Student: What is the starting design, and how does it sit? It is a nanobody against a DUF5339 domain-containing protein from Enterobacterales.

The target sequence is: MKKLILACSLLAMSSSVFAGEMTDTCKKYVEEVDALIAKASETNDAAKQQMEALKTQMEQAKQQISAMPTEQQDPACKQGLDMMAQMKTSMGIK

The starting binder is: QVQLVESGGGLVQAEGSLRLSCLVSGDSLGFLEIGWYRQAPGKQREFVARIFLFIFKDYADSVRGRFTISKDNSKKTLYLQMGSLQPEDTAVYYCRLSLLRDYWGQGTQVTVSS

Predicted complex (target, then binder):
Amino acid sequence: MKKLILACSLLAMSSSVFAGEMTDTCKKYVEEVDALIAKASETNDAAKQQMEALKTQMEQAKQQISAMPTEQQDPACKQGLDMMAQMKTSMGIK
Amino acid sequence: QVQLVESGGGLVQAEGSLRLSCLVSGDSLGFLEIGWYRQAPGKQREFVARIFLFIFKDYADSVRGRFTISKDNSKKTLYLQMGSLQPEDTAVYYCRLSLLRDYWGQGTQVTVSS
């Protein structure tokens, strides 16, 4: 029982290693999403629950990115950046 | 405002395939999360699949490997390709979009006969 508890604890606390493995393209993607969430929150200050859901989505996204081989990260995050830029343009966000 | 219109539902035999579409119209082309939920008679609405933060996909365990979610941004359309359909997949399927608030479509009926 002691060995199982220690192993589970160690696995659960390893998230910082994954954060250190993001490519620069994916770091930029995460920064742009965070900025978009912040701007959207200015227009809906009372929607605290929606804010927490968006933060949870970002943590899930970071985990999925860190689980990708590096060669897959840049194409995926570049696609995300392109889609976000198209969305900003069609919504008139500079 | 945003409007969501589902289509592509119908009657299909077990082990068959069906593709649902959800057309997004209105003031917003952007979404942080868009996906599919379903509600069978007498049951609560349940999650099926989503695309979140533009590019990431997630599926309910009951549909993983059988359903594929995708989108075409130029057509403003979300798709759900459903394969290996079973009678328990019978439900009204709803498109949901979340940006600052939730938007729901009217639903499209999928009926899977044995």
């Amino acid at each position: 029982m002691k060995k199982l508890i220690l192993a589970c604890s160690l696995l659960a606390m390893s998230s910082s290693v994954f954060a250190g493995e993001m490519t620069d393209t994916c770091k930029k993607y995460v920064e742009e999403v965070d900025a978009l969430i912040a701007k959207a929150s200015e227009t809906n200050d009372a929607a605290k629950q929606q804010m927490e859901a968006l933060k949870t989505q970002m943590e899930q996204a970071k985990q999925q990115i860190s689980a990708m081989p590096t060669e897959q990260q840049d194409p995926a995050c570049k696609q995300g950046l392109d889609m976000m830029a198209q969305m900003k343009t069609s919504m008139g966000i500079k | 405002q945003v409007q969501l219109v589902e289509s592509g539902g119908g009657l299909v035999q077990a082990e068959g395939s069906l593709r649902l579409s959800c057309l997004v119209s209105g003031d917003s082309l952007g979404f942080l999360e868009i996906g599919w939920y379903r509600q069978a008679p007498g049951k609560q609405r349940e999650f099926v699949a989503r695309i979140f933060l533009f590019i990431f996909k997630d599926y309910a365990d009951s549909v993983r490997g059988r359903f594929t979610i995708s989108k075409d941004n130029s057509k403003k359309t979300l798709y759900l390709q459903m394969g290996s359909l079973q009678p328990e997949d019978t439900a009204v399927y709803y498109c949901r979009l979340s940006l600052l608030r939730d938007y729901w479509g009217q639903g499209t009926q999928v009926t899977v006969s044995s």

Tutor: The structures and binding effects here come from a prediction model, so they are presumably sensible guesses rather than measurements. With each chain numbered sequentially, the binder's CDR2 loop lays Phe52, Leu53, Phe54, Ile55 and Phe56 against a largely helical, methionine-rich surface. Glu33 in CDR1 and Arg50 in CDR2 hydrogen-bond to target Gln57 and Gln60, while the CDR3 backbone bonds to target Gln50. Each step alters the template, the best design so far.

Student: The first step makes the binder substitutions Phe31Tyr, Phe54Tyr and Leu100Met. What happens?

Tutor: Phe31 grazes target Met87, Phe54 rests on target Leu36, Met83, Met84 and Met87, and Leu100 meets target Ala40 and Gln50. Predicted affinity falls, and the model cannot place the binder reliably. A hydroxyl at binder position 54 may suit those greasy neighbours poorly.

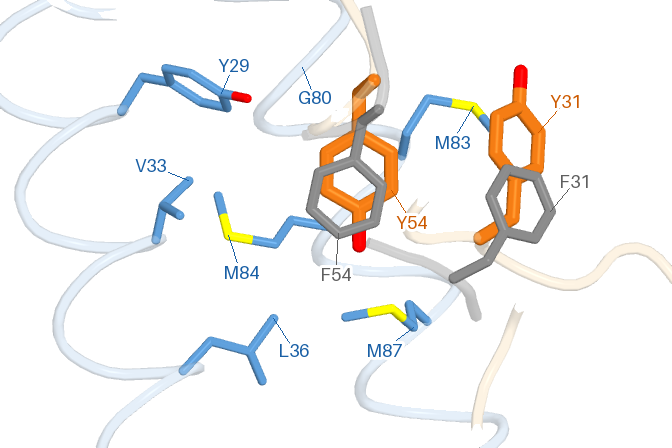
Phe54Tyr and Phe31Tyr near target Leu36, Met83 and Met87, with old side chains gray, new ones orange and target residues blue. Here and below, any dashes link polar atoms that lie close in one sampled model; only those that persist from model to model count as bonds in the text.

Student: What about Phe31Pro, Leu99Phe and Leu100Pro?

Tutor: Phe31 is peripheral, while both leucines bond to target Gln50 through their backbones. Predicted affinity holds steady. Phe99 reaches target Ala40, Ala47 and Leu54, but the prolines touch little and the Gln50 bonds disappear, so gains and losses may cancel.

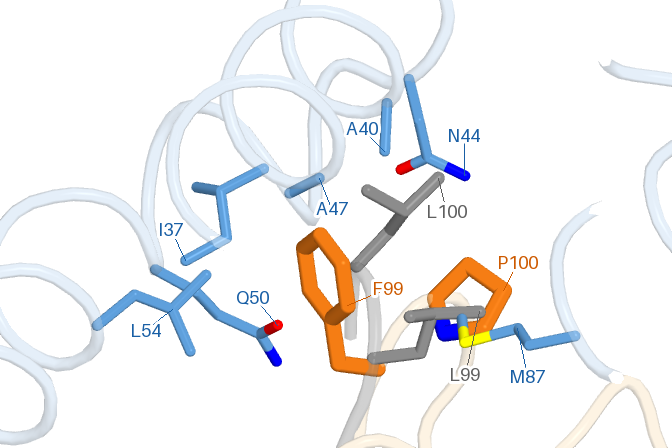
Leu99Phe and Leu100Pro near target Ala40, Ala47, Gln50 and Leu54.

Student: And Gly30Ile, Phe52Arg, Leu53Glu and Phe54Pro?

Tutor: Gly30 skims target Met87 and Met91, and Phe52 lies along target Gln57, Gln60 and Ala61. Leu53 contacts target Tyr29, Gln57 and Met58, with Phe54 on the methionines. This set is expected to hurt. The pose becomes uncertain, perhaps because charges replace nonpolar contacts.

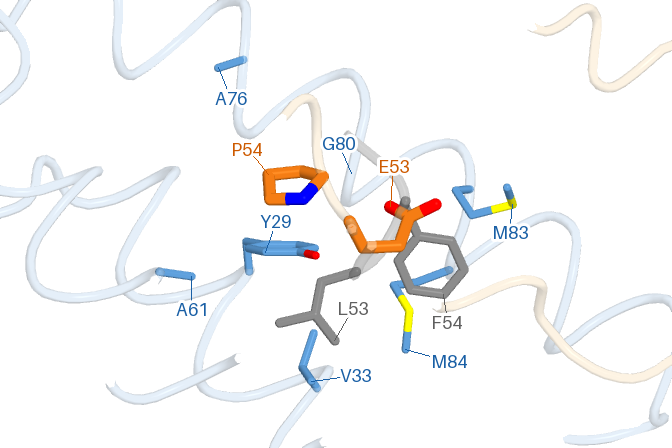
Phe54Pro and Leu53Glu near target Tyr29, Val33 and Met83.

Student: How do Leu32Phe, Phe52Tyr and Leu99Asn fare?

Tutor: Leu32 touches target Leu54, Phe52 lines target Gln57 and Gln60, and Leu99 bonds to target Gln50. Little change in affinity is predicted. Phe32 extends to target Leu36, Met51 and Met87, and Tyr52 hydrogen-bonds to target Gln64. Lost contacts with target Gln50, Gln60 and Ala61 may offset this.

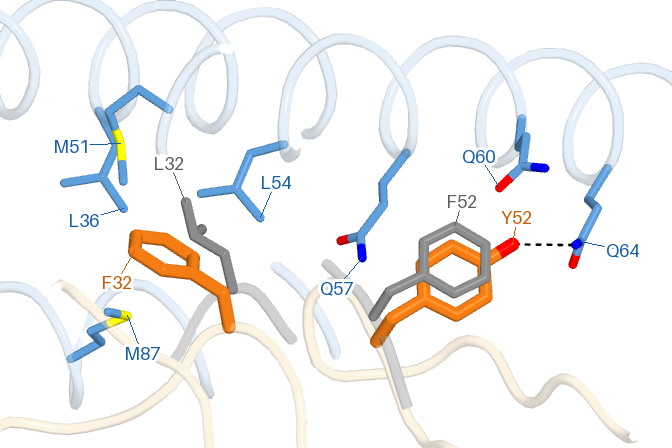
Phe52Tyr and Leu32Phe near target Leu36, Leu54, Gln57 and Gln64.

Student: Suppose we take Leu29Thr, Leu53Asn and Phe54Arg.

Tutor: Leu29 leans on target Ser90, Leu53 on target Met58, and Phe54 on target Met83 and its neighbours. Predicted affinity falls sharply, with no dependable pose. Burying polar groups here probably costs water interactions that the surface cannot replace.

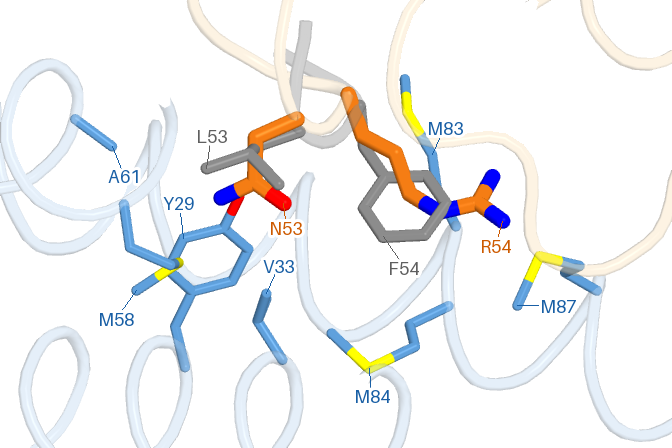
Leu53Asn and Phe54Arg, overlaid on the template's pose, near target Tyr29, Met58 and Met83.

Student: What of Phe31Met, Glu33Ser and Phe54Ile?

Tutor: Phe31 and Phe54 both reach target Met87, and Glu33 bonds to target Gln57. The substitutions are expected to hurt. Placement is unclear, though serine may be too short to keep the glutamate's bond.

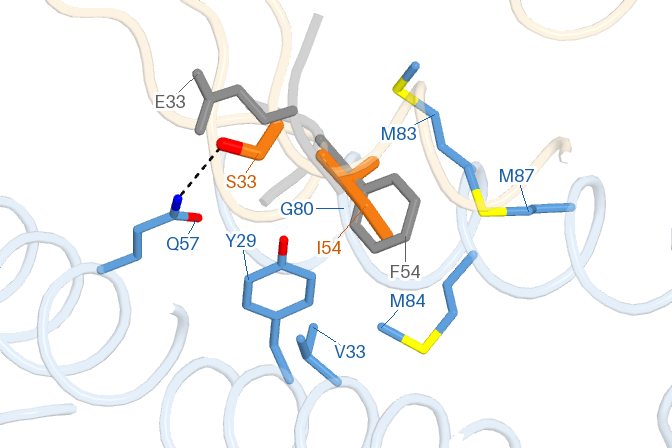
Phe54Ile and Glu33Ser near target Gln57, Met83 and Met84.

Student: Next come Leu29Val, Gly30Asp and Phe54Tyr.

Tutor: Leu29 meets target Ser90, Gly30 brushes target Met87 and Met91, and Phe54 covers the methionine patch. Predicted affinity drops, and no convincing complex forms. Tyr54 again accompanies a loss, but the new charge near methionines could also contribute.

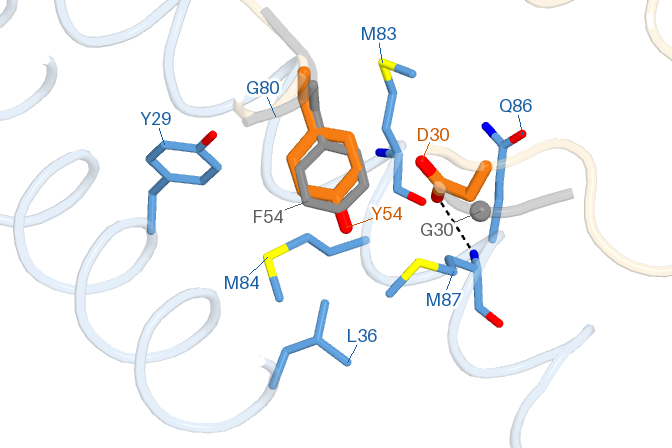
Phe54Tyr and Gly30Asp near target Met83, Gln86 and Met87.

Student: What do Leu29His, Leu53Met, Phe54Ile and Leu100Trp do?

Tutor: The old residues touch target Ser90, Met58, Met83 and Ala40, respectively. Together the replacements are expected to hurt. Without a trustworthy pose, contacts cannot explain this or single out a substitution.

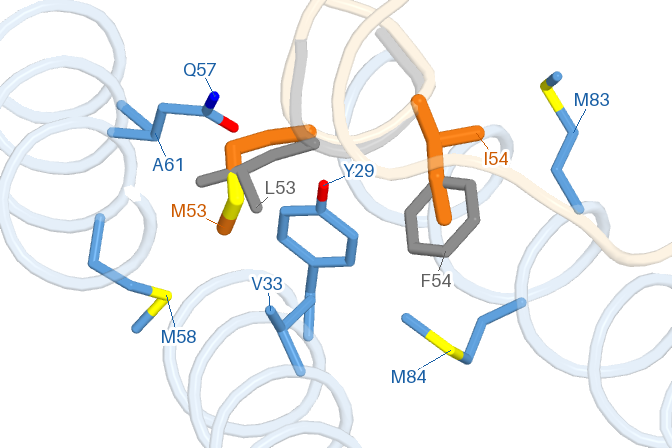
Leu53Met and Phe54Ile near target Tyr29, Met58 and Met83.

Student: How about Leu53Val, Ile55Asp and Leu100Phe?

Tutor: Leu53 lies against target Gln57 and Met58, Ile55 against target Ala76, Gln79 and Gly80, and Leu100 against target Ala40. Predicted affinity falls steeply, and the pose is unresolved. Aspartate may be poorly accommodated against alanine and glycine, whose side chains offer no polar partner.

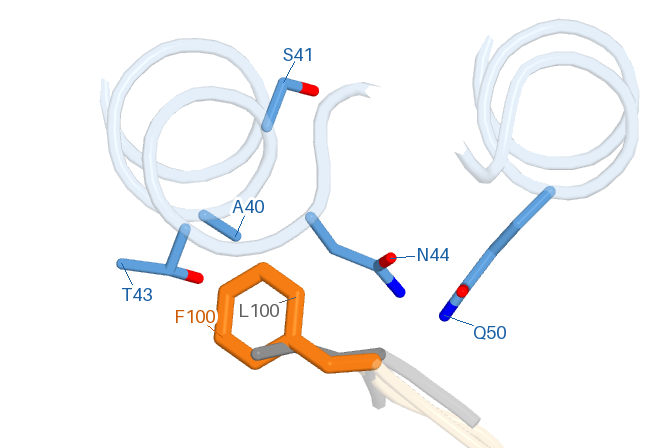
Leu100Phe, overlaid on the template's pose, near target Ala40, Asn44 and Gln50.

Student: And Gly30Glu, Phe54Asp and Phe56Met?

Tutor: Gly30 and Phe54 adjoin the target methionines, while Phe56 nestles among target Tyr29, Ala61, Gln64 and Ile65. This is expected to hurt badly. The model finds no firm placement, plausibly because acids face nonpolar surface and the ring of Phe56 is gone.

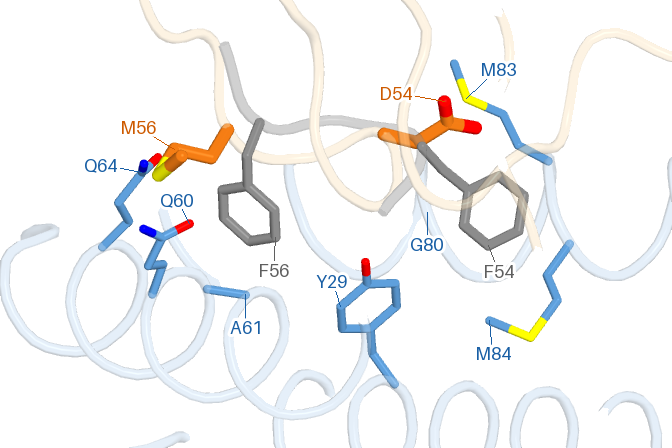
Phe56Met and Phe54Asp, overlaid on the template's pose, near target Tyr29, Gln64 and Met83.

Student: What follows from Glu33Ser, Leu53Gln, Phe54Met and Leu100Thr?

Tutor: Glu33 bonds to target Gln57, and the others supply nonpolar contact with target Met58, Met83 and Ala40. Predicted affinity declines. The pose is doubtful, but losing a hydrogen bond while making both leucine sites polar could account for it.

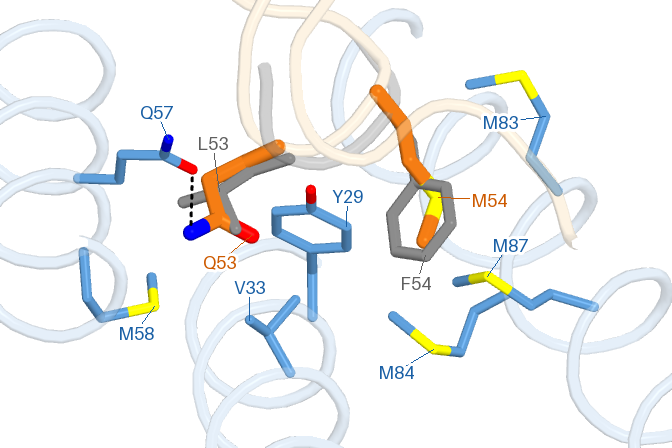
Leu53Gln and Phe54Met near target Val33, Met58 and Met83.

Student: Consider Glu33Lys, Phe54Leu and Phe56Tyr.

Tutor: Glu33 pairs with target Gln57, Phe54 with the methionines, and Phe56 with target Ala61 and Ile65. The combination is expected to hurt, leaving the binder's position unsettled. Either the charge reversal or the added hydroxyl might disturb the fit.

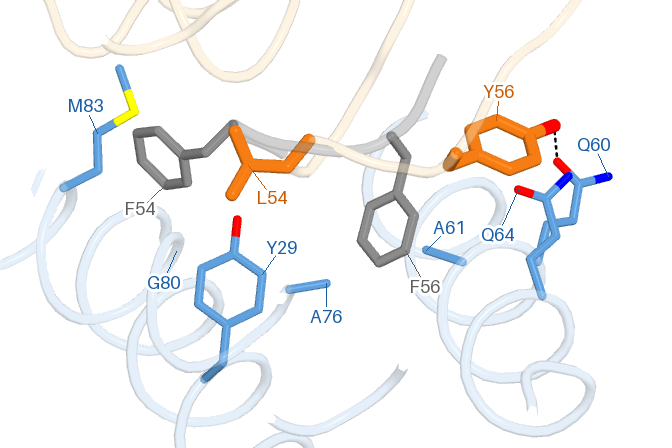
Phe56Tyr and Phe54Leu near target Tyr29, Gln64 and Met83.

Student: What about Gly30Glu, Phe52Asn and Phe54Trp?

Tutor: Gly30 lightly touches target Met91, Phe52 spans target Gln57 to Ala61, and Phe54 abuts target Met84. Predicted affinity goes down, with no reliable pose. Asparagine gives up a broad ring, and tryptophan may crowd its site.

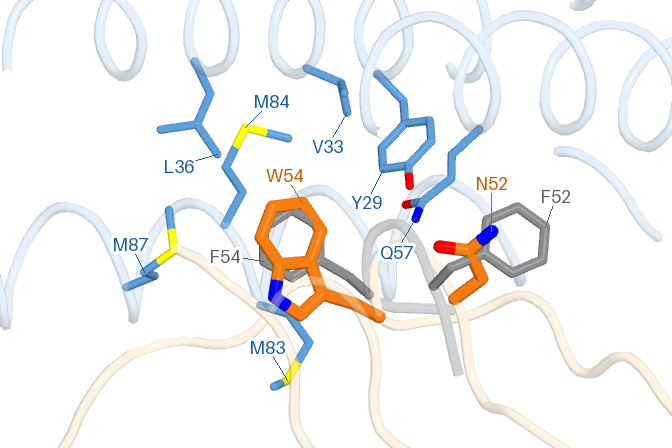
Phe54Trp and Phe52Asn near target Leu36, Gln57 and Met84.

Student: How do Phe31Leu, Phe56Gly and Ser98Gln turn out?

Tutor: Phe31 and Ser98 only graze target Met87 and Gln50, whereas Phe56 sits snugly by target Ala61 and Ile65. They are expected to hurt. The pose is uncertain, and removing the well-seated ring is the likeliest cause.

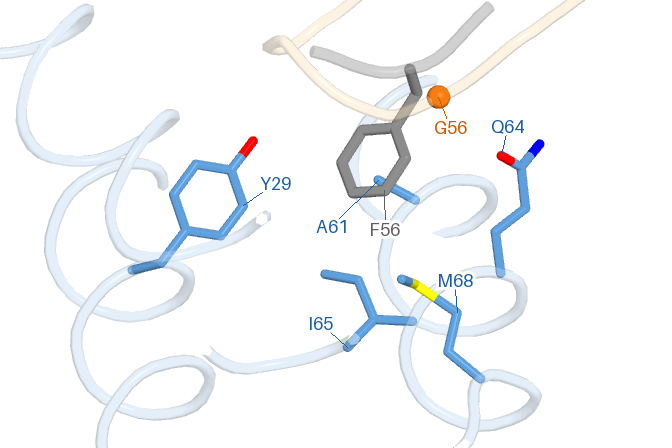
Phe56Gly near target Tyr29, Ala61, Gln64 and Ile65.

Student: And Phe31Tyr, Lys57Thr and Leu99Asn?

Tutor: Phe31 brushes target Met87, Lys57 brushes target Gln64, and Leu99 bonds to target Gln50. Predicted affinity stays about level. Thr57 gains a backbone bond to target Gln64 while Asn99 loses the one to Gln50, possibly an even trade.

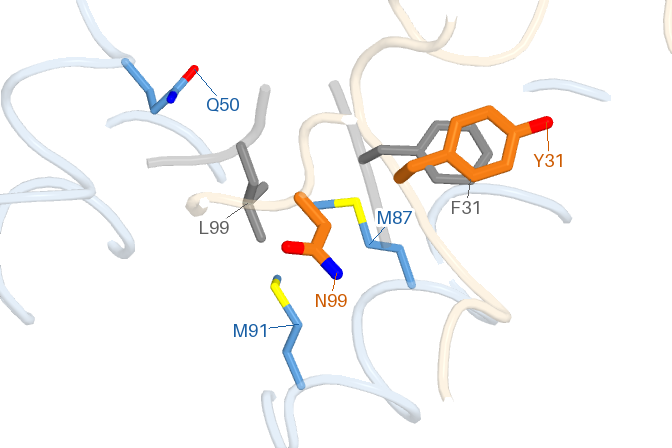
Leu99Asn and Phe31Tyr near target Gln50, Met87 and Met91.

Student: What happens with Phe31Tyr, Leu32Phe, Ser98Arg and Leu100Phe?

Tutor: Phe31 and Ser98 have faint contacts with target Met87 and Gln50. Leu32 touches target Leu54, and Leu100 target Ala40 and Gln50. Predicted affinity rises, and this becomes the template.

Phe32 now covers target Leu36, Leu54 and Met87, Phe100 meets target Ala40, Ala47 and Met91, and Arg98 hydrogen-bonds to target Gln50, replacing the backbone bonds. Binder Asp58 takes over from Arg50 at target Gln60. Broader nonpolar coverage and arginine's reach probably help, though no substitution is isolated.

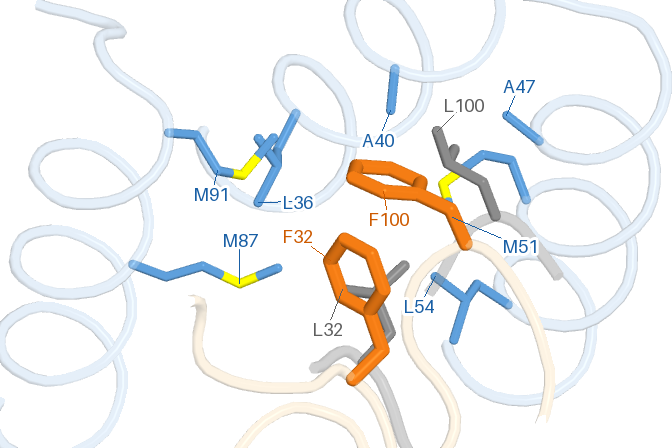
Leu100Phe and Leu32Phe near target Leu36, Ala40, Leu54 and Met91.

Student: From there, what do Leu29Asp, Leu53Met and Leu99Asn do?

Tutor: Leu29 rests on target Ser90, and Leu99 now just skims target Gln50 and Met87. Leu53 lies on target Gln57 and Met58, its backbone bonded to target Tyr29. Predicted affinity rises substantially, and all three carry forward.

Met53 keeps that bond, adds one to target Gln57, and fits among target Tyr29, Val33, Leu54, Met58 and Ala61. Asn99 settles on target Met87, while Asp29 touches little. Methionine's flexible chain plausibly fills the hollow better, but it also appeared in an earlier predicted loss, so its companions matter.

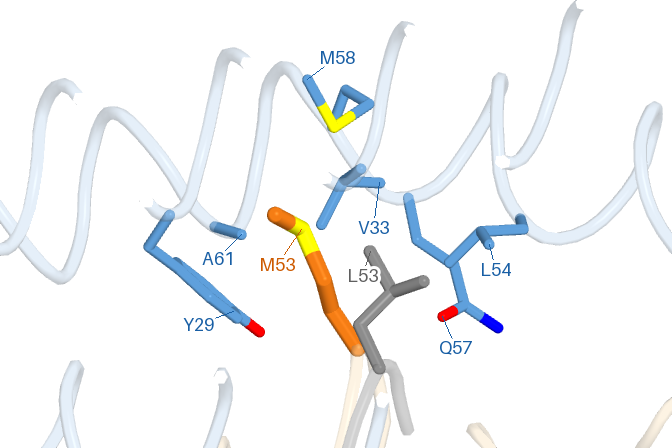
Leu53Met near target Tyr29, Val33, Leu54, Met58 and Ala61.

Student: What about Tyr31Phe, Phe52His and Phe54Leu?

Tutor: Tyr31 now contacts target Met83, and Phe52 runs from target Gln57 to Gln64. Phe54 touches target Tyr29, Met83, Met84 and Met87. Predicted affinity falls markedly, so the template stays.

Phe31 keeps its contact, but His52 retains only target Gln57, and Leu54 loses target Met87. Binder Phe32 also leaves target Gln50 and Gln57. The smaller, more polar histidine may cover that helix less well.

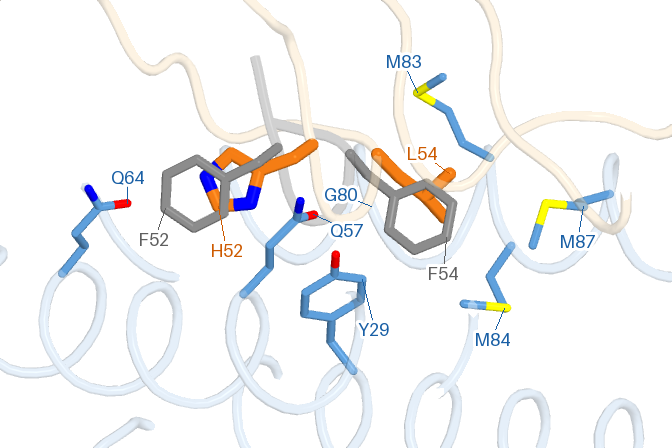
Phe54Leu and Phe52His near target Gln57, Gln64, Met83 and Met87.

Student: And Phe54Gly, Ile55Val and Lys57Thr?

Tutor: Phe54 sits on target Tyr29 and the methionines, Ile55 on target Ala76, Gln79 and Gly80, and the Lys57 backbone now bonds to target Gln64. These substitutions are expected to help, and they enter the template.

Gly54 makes only glancing contact, Val55 keeps target Ala76 and Gln79, and Thr57 preserves the bond. Binder Phe32 gains target Met83, and Asp102 reaches target Gln50, though some other contacts lapse. The contacts do not clearly explain the gain. Glycine may let the loop relax in a way other replacements cannot, or the revised template may depend less on that ring.

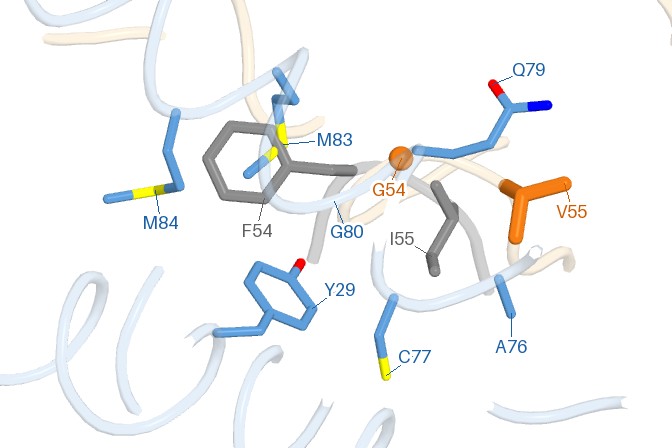
Phe54Gly and Ile55Val near target Tyr29, Ala76, Gln79 and Met83.

Student: Which design is best overall?

Tutor: That last one, with a confidently modelled interface and predicted affinity far above the start.

Its sequence is: QVQLVESGGGLVQAEGSLRLSCLVSGDSDGYFEIGWYRQAPGKQREFVARIFMGVFTDYADSVRGRFTISKDNSKKTLYLQMGSLQPEDTAVYYCRLRNFRDYWGQGTQVTVSS

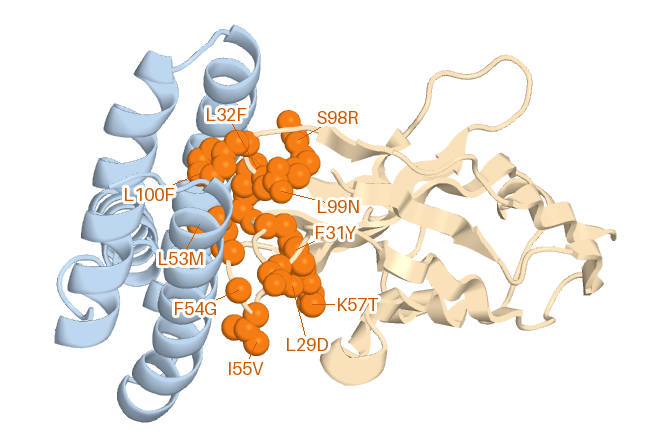
The final complex, with the target pale blue, the binder pale orange and side chains that differ from the start as orange spheres.

Student: So what does this target want from a binder?

Tutor: The predictions favor nonpolar side chains on its helices, with hydrogen bonds to its glutamines. Binder Phe32 and Phe100 cover the patch around target Leu36, Leu54, Met87 and Met91. Flexible Met53 fits by target Val33 and Met58, the Phe52 and Phe56 rings flank target Ala61, and compact Val55 meets target Ala76. Binder Glu33, Arg98 and the Thr57 backbone bond to target Gln57, Gln50 and Gln64, respectively.

Binder position 54 needs no ring in the final setting, although glycine is its only replacement seen in a predicted gain. Since substitutions always come in groups, individual preferences remain inferences. The predictions argue against charges at binder positions 52 through 55, polar residues at 53, replacing Glu33, and giving up the rings at 52 and 56.